Editing a nanobody against an HflD homolog

The starting design was a 115-residue nanobody that sat against a patch of helices and loops on its target, the high frequency lysogenization protein HflD homolog. All structures and binding outcomes described here were predicted by computation, not measured.

Target sequence: MSDKFQDRTMAFAGICQAAYLVQKVARDGSCDEAALRESLSSILVTNPSQPLEVFNNTHLAIRDGYRALVEQLGADGSQKNAELTRYVVSLIALERKLAKRKDILNMLGERISQIGRQQQHFDLLDEQILANMASIYSDLISPIGPRIQVAGTPLFLQQPLVQHKVRALLLAGIRACVLWRQLGGSRTQIIFARKKMVELAKRY

Starting design: EVQLVESGGGLVQAGESLRLSCAASGSNLSGKVAGWYRQPPGKQREGVAAINGEGLTVYAESVKGRFAISKANAKNTVYLQMNSLRPEDTAVYYCKVSRGNTQYWGQGTQVTVSS

Structure prediction before any mutation:
Amino acid sequence: MSDKFQDRTMAFAGICQAAYLVQKVARDGSCDEAALRESLSSILVTNPSQPLEVFNNTHLAIRDGYRALVEQLGADGSQKNAELTRYVVSLIALERKLAKRKDILNMLGERISQIGRQQQHFDLLDEQILANMASIYSDLISPIGPRIQVAGTPLFLQQPLVQHKVRALLLAGIRACVLWRQLGGSRTQIIFARKKMVELAKRY
Amino acid sequence: EVQLVESGGGLVQAGESLRLSCAASGSNLSGKVAGWYRQPPGKQREGVAAINGEGLTVYAESVKGRFAISKANAKNTVYLQMNSLRPEDTAVYYCKVSRGNTQYWGQGTQVTVSS
């Protein structure tokens, strides 16, 4: 199996992890904190020396993403979580539009750089850091295309912290889509390489 | 199959308290989101309180500070403690339990608060 194929599958698992965590936060009001940190920290990795650096140089950082990948693409689970599939497809489509907007990509780079500096003094999950990540998504990403509608428990979704986590995770999903595209990822490859992707993801 | 049975409703005077219970069978409450909803006379059903699998609680603004949701996993039961009741709290109260896209509702219990 080529190193490129392994990296593409890893990037796709990163998309699946962000979508999975959106689903958890929207339904339950919270998600696993370690997984949240790994997905959100990926946003700040803008010039990785290798693809896995985006996810802290370990496949364990996106273990939930690999599990979600298997659920989506596997023969026995894909229809059970149509909502997760909708988030993944929507993120990919939105990122394809973002890839054509160099003006927005430049502003995105500057805003992410500012968060990187703030993180030197504040914890990544500090409420203001989450709000800033969420505002990047709302200001720069969401307007590009159809709004990704997030379903869940209305009482939790009305909470500002939940809204901020959801939007920050959608931004992390976009970051994983950028990586996936840069590695040559495409919808056609998912169709023809589905079984190989599932086989690889099950190893993690 | 999950079944939910509410109890504890009734007629009370304003300022009094009631405790609603929702007993679940056919599945345990661990890892699920449980909540209370109410339908006032002539109005649509509205959310009152929810609690997730880790115990995180959330309330509608109209009941915050007066109502408390809790659950006892050992008894497979969700509670709603309703203090300082007001006539506008009059409604049929429904228990809801959800996991993913699957939702289960109880039959409802009437709460009537008189002046």

Residues are numbered sequentially along each chain, not by an antibody scheme. Most contact came from CDR2, the second of the nanobody's three binding loops. Its Ala50, Asn52, Leu56 and Val58 gathered around target Phe156, and Asn52 also hydrogen-bonded to target Ser30 and the backbone of target Asp28. From CDR1, Val33 rested against that same aspartate, while Asn101 in CDR3 hydrogen-bonded to target Arg27. Each trial edited the current lead, meaning the best design so far.

With A50V in place, the binder was predicted to outperform the starting design by a wide margin. Ala50 had touched only target Phe156, whereas valine also reached Thr153 and Leu155. Its branched, nonpolar side chain probably filled space that alanine had left open on this largely hydrophobic surface. The variant became the current lead.

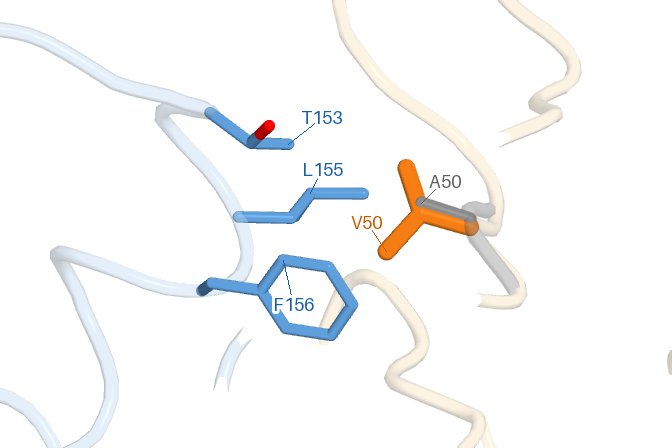
A50V is shown with the old side chain in gray, the new one in orange, and target Thr153, Leu155 and Phe156 in blue. Here and below, any dashes link polar atoms that lie close in one sampled model; the description keeps to bonds found in a majority of the models.

The V58G variant probably bound more strongly than the current lead, according to the prediction. Val58 had leaned on target Leu155, Phe156 and Gln159, which glycine only grazed. In exchange, the backbones of binder Thr57 and Tyr59 gained hydrogen bonds to target Gln159 and Gln158, respectively, and binder Val33 reached Phe156. Removing a side chain seems to have let this stretch of backbone settle closer to the target. The edit was carried forward.

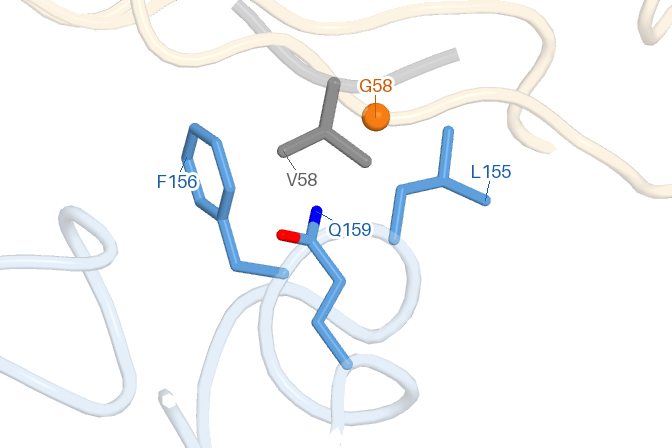
V58G is shown beside target Leu155, Phe156 and Gln159.

The computed outcome of V33H for engagement of the target was a loss. Valine had lain against target Asp28 and Phe156. Histidine kept the Phe156 contact and hydrogen-bonded to Asp28 and the backbone of target Arg27. Polar groups must shed water to form such bonds, and that cost may have exceeded the return. Val33 stayed.

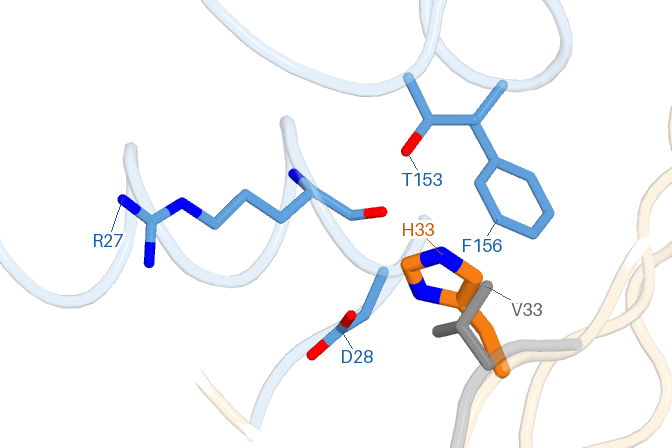
V33H is shown with target Arg27, Asp28, Thr153 and Phe156.

Taken alone, I51L gave a variant expected to bind about as tightly as the current lead. Either side chain only brushed target Phe156, so exchanging these similar hydrophobic residues probably changed little at the interface. The edit was not kept.

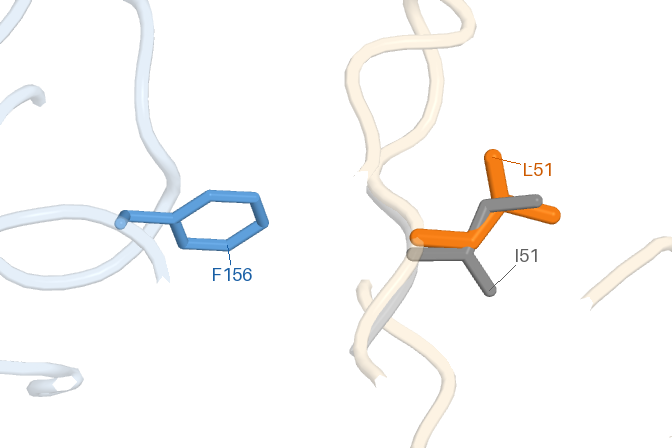
I51L is shown near target Phe156.

The next edit modeled was V50E, and it appeared to impair binding severely. Glutamate met target Thr153, Leu155 and Phe156, just as valine had. The likely difference was chemical, since a charged group now lay against a mostly nonpolar patch with no positive partner. Val50 was retained.

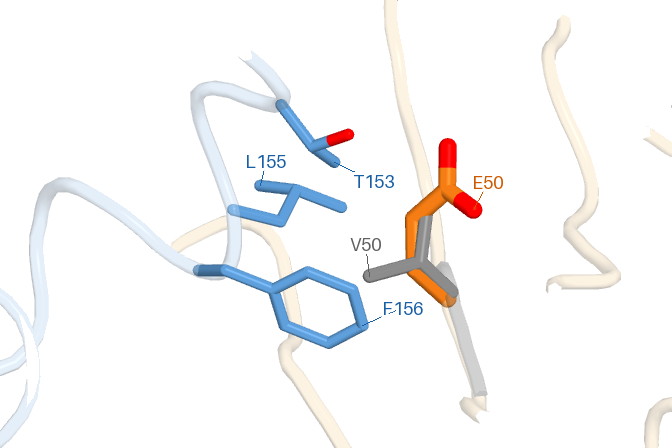
V50E is shown against target Thr153, Leu155 and Phe156.

With N101W in place, the binder was predicted to fall far short of the current lead. Asn101 had been hydrogen-bonding to target Arg27 and the backbone of target Lys80. The variant could not be placed reliably on the target, so its contacts were unknown. Losing those bonds or forcing in a bulky ring could each have contributed, and the edit was dropped.

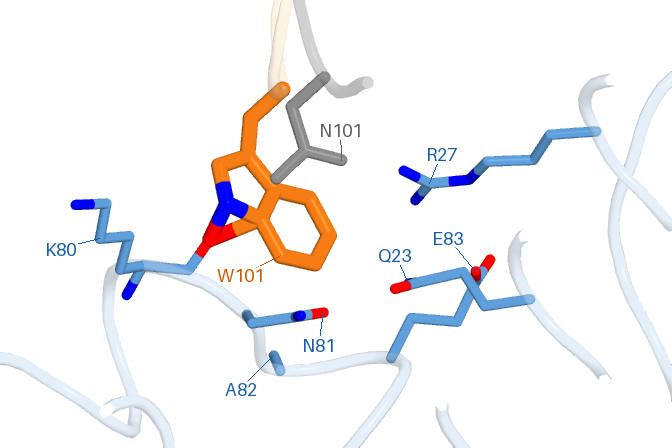
N101W is shown with nearby target residues, including Gln23, Arg27 and Lys80.

The variant combining T57V and G58N probably bound much less strongly, as modeled. Asn58 lay against target Leu155 and Gln159 and hydrogen-bonded to the Leu155 backbone. However, binder positions 57 and 59 lost their backbone bonds to target Gln159 and Gln158, and binder Val33 lost touch with Phe156. The contacts that had arrived with Gly58 were thus undone, although this trial alone could not separate the two edits. Neither was kept.

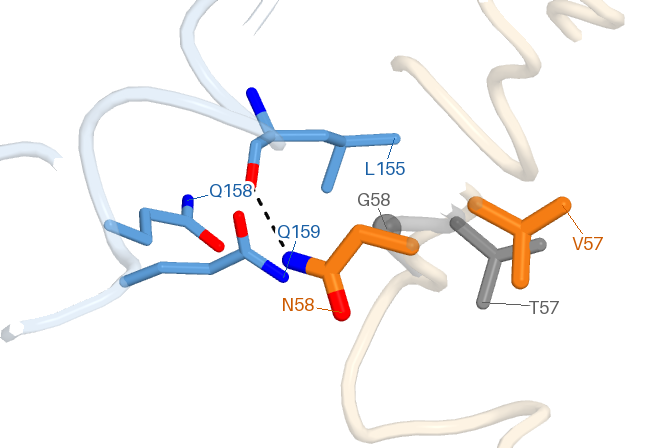
T57V and G58N are shown with target Leu155, Gln158 and Gln159.

For Y59W, the predicted outcome was a loss of binding. Tryptophan preserved the backbone hydrogen bond that tyrosine had made to target Gln158, so the contacts did not explain the result. Tyr59 remained.

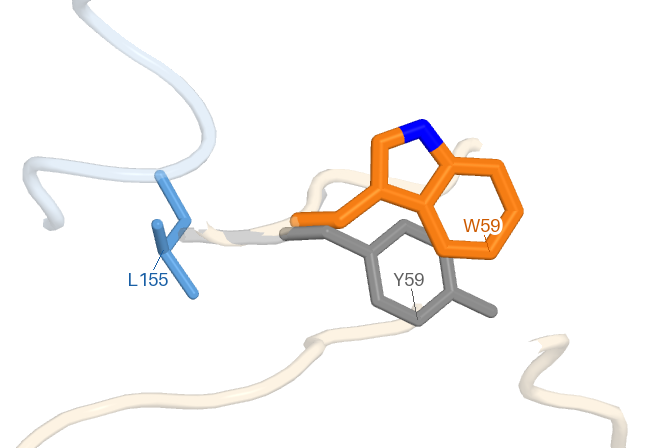
Y59W is shown near target Leu155.

Taken together, V50P and L56Q gave a variant expected to bind less tightly than the current lead. Pro50 still met target Thr153, Leu155 and Phe156, and Gln56 kept leucine's contacts with target Gly29 and Phe156 while adding a hydrogen bond to Gln159. Elsewhere, binder Val33 parted from Phe156, and binder Asn52 lost its bond to target Ser30. Proline's constrained backbone or glutamine's polarity may have shifted the loop. Both edits were set aside.

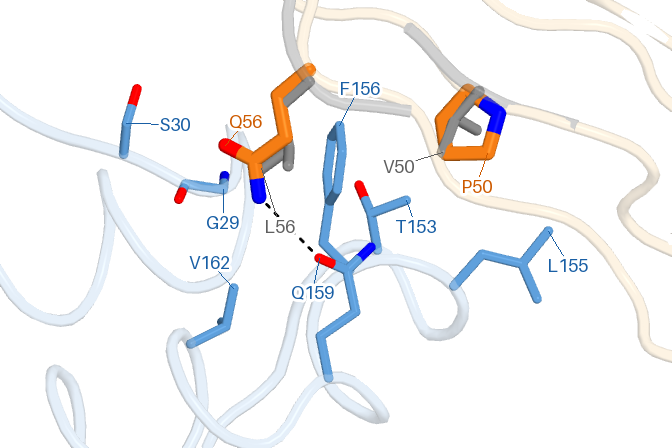
V50P and L56Q are shown among target residues including Gly29, Thr153, Leu155, Phe156 and Gln159.

When G58K was modeled, it appeared to weaken binding greatly. Lysine pressed against target Leu155, Phe156 and Gln159, which glycine had hardly reached, but the backbone bonds from binder Thr57 and Tyr59 disappeared, as did the contact between binder Val33 and Phe156. The long side chain plausibly propped the surfaces apart. Gly58 stayed.

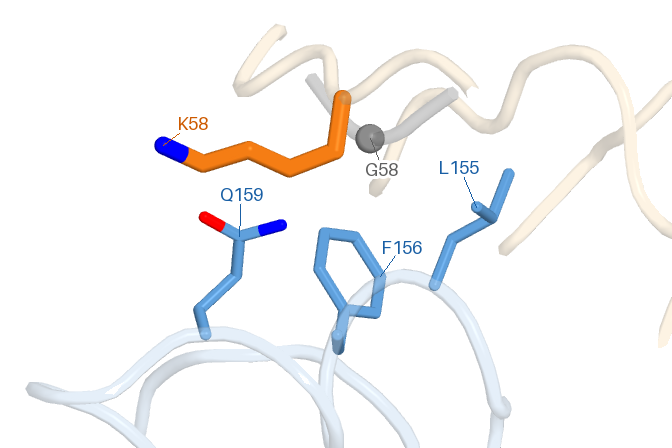
G58K is shown beside target Leu155, Phe156 and Gln159.

With V50F and L56V in place, the binder was computed to underperform the current lead by a large margin. Val50 and Leu56 had both touched target Phe156, but the variant had no dependable bound structure for comparison. Phenylalanine may have been too large for the space valine filled, though shortening residue 56 could also have mattered. The pair was discarded.

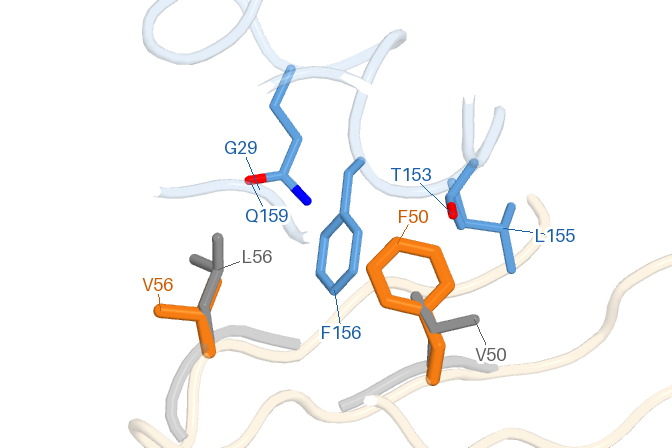
V50F and L56V are shown laid onto the earlier design's pose, with target Gly29, Thr153, Leu155, Phe156 and Gln159.

The variant carrying E54K and G100L probably bound more strongly, by the prediction. In CDR2, Glu54 had hydrogen-bonded to target Ser30, and lysine bonded instead to the backbone of target Cys31. In CDR3, Gly100 had only skimmed target Arg27, whereas leucine lay against target Gln23 and Lys24 and made a backbone hydrogen bond to Asp28. Even polar side chains have hydrocarbon stretches on which a leucine can rest. The gain came despite binder Arg99 now sitting near the similarly charged Lys24. Neither edit could be credited alone, and both entered the current lead.

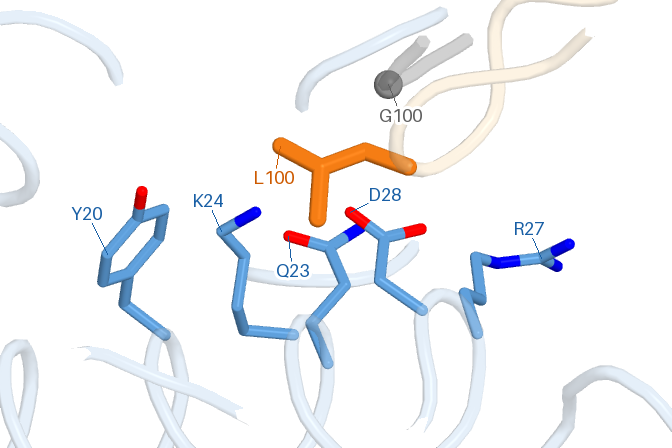
G100L is shown with target Tyr20, Gln23, Lys24, Arg27 and Asp28.

The computed outcome of T57V by itself was essentially no change. Valine kept the hydrogen bond to target Gln159, which came from the binder's backbone and did not need threonine's hydroxyl. This pointed to G58N as the likelier cause of the earlier loss, although the current lead had changed in between. Thr57 was left in place.

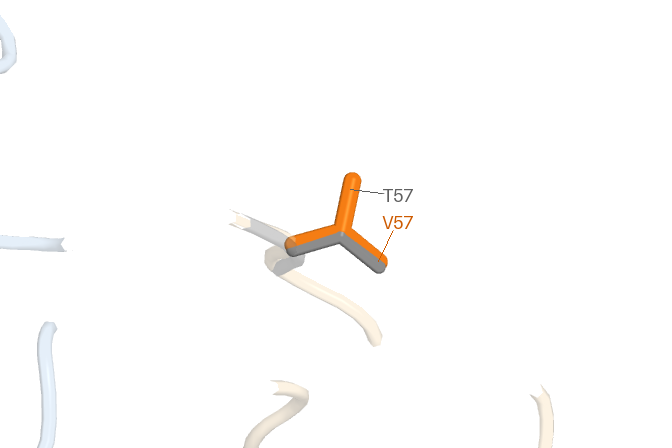
T57V is shown with no target residue close enough to be drawn.

On its own, G58Y gave a variant expected to bind far less tightly than the current lead. Glycine had lightly touched target Leu155, Phe156 and Gln159, and with tyrosine no trustworthy binding arrangement emerged. An aromatic ring probably could not fit where the backbone approached so closely. The edit was rejected.

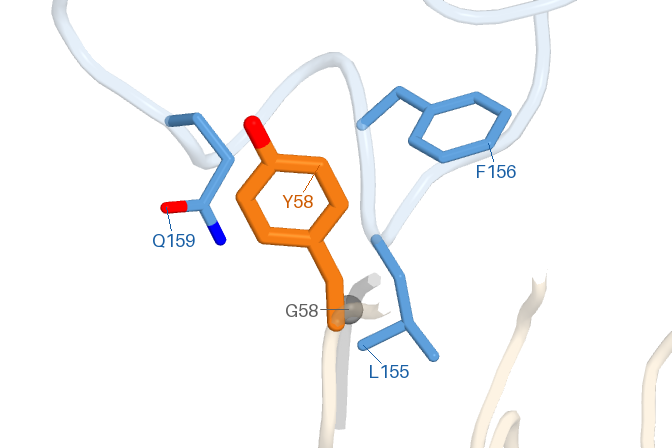
G58Y is shown beside target Leu155, Phe156 and Gln159.

Modeled together, V50Y and K54L appeared to impair binding sharply. Val50 had fitted against target Thr153, Leu155 and Phe156, and Lys54 had bonded to the backbone of target Cys31. The variant's placement was too uncertain to assign contacts. Crowding at position 50 would agree with the phenylalanine trial, but leucine also lacks lysine's hydrogen-bonding side chain. Neither edit was adopted.

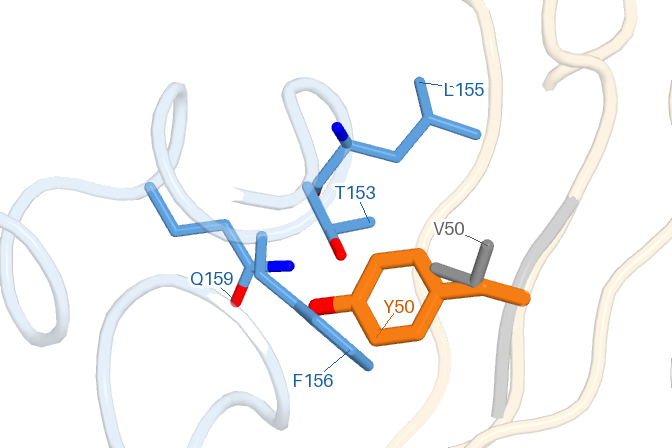
V50Y is shown laid onto the earlier design's pose, with target Thr153, Leu155, Phe156 and Gln159.

With G58A in place, the binder was predicted to underperform the current lead. Alanine made fuller contact than glycine with target Leu155 and Phe156. Yet binder Val33 lost Phe156, and binder Lys54 and Thr57 lost their bonds to target Cys31 and Gln159. Even a methyl group seemed enough to disturb the fit, so Gly58 was retained.

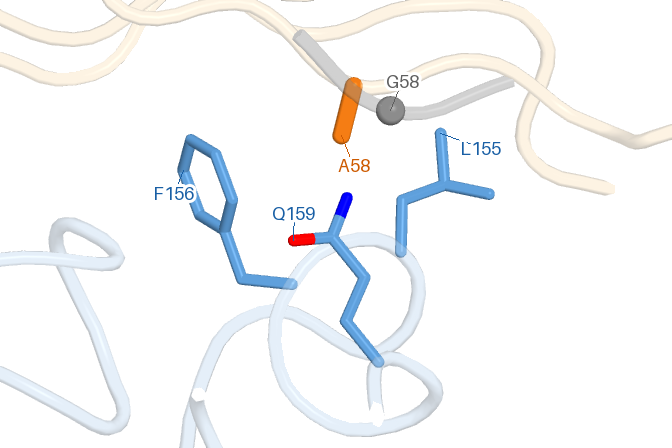
G58A is shown beside target Leu155, Phe156 and Gln159.

The best design overall carried A50V, V58G, E54K and G100L. It was predicted to bind far better than the starting design, and its interface was modeled with confidence.

Final design: EVQLVESGGGLVQAGESLRLSCAASGSNLSGKVAGWYRQPPGKQREGVAVINGKGLTGYAESVKGRFAISKANAKNTVYLQMNSLRPEDTAVYYCKVSRLNTQYWGQGTQVTVSS

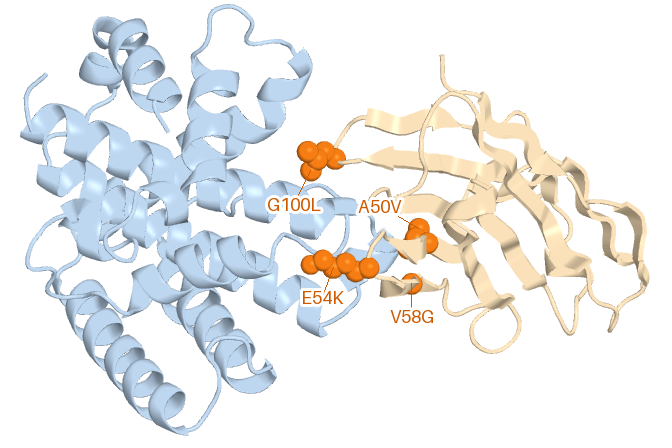
The whole final complex is shown with the target in pale blue, the binder in pale orange, and the side chains that differ from the start as orange spheres.

Against this target, the predictions favored a binder that surrounded target Phe156 with modest hydrophobic side chains, namely Val33, Val50 and Leu56. They also favored glycine at binder position 58 over every alternative tried, apparently because it let the backbone at positions 57 and 59 bond to target Gln159 and Gln158. Polar residues served alongside this core, with binder Asn52 bonding to target Asp28 and Ser30, and a small polar Asn101 lying against target Arg27. Binder Lys54 and Leu100 were favored as a pair, the first reaching target Cys31 and the second target Gln23 and Lys24.

Binder positions 51 and 57 each tolerated a swap of similar size. The predictions argued against any side chain at 58, a negative charge at 50, histidine at 33, and tryptophan at 59 or 101. Aromatic residues and proline at 50 also looked unfavorable, though they were tried only alongside other edits. Above all, the predictions favored preserving the close fit of CDR2 over adding side-chain contacts that disturbed it.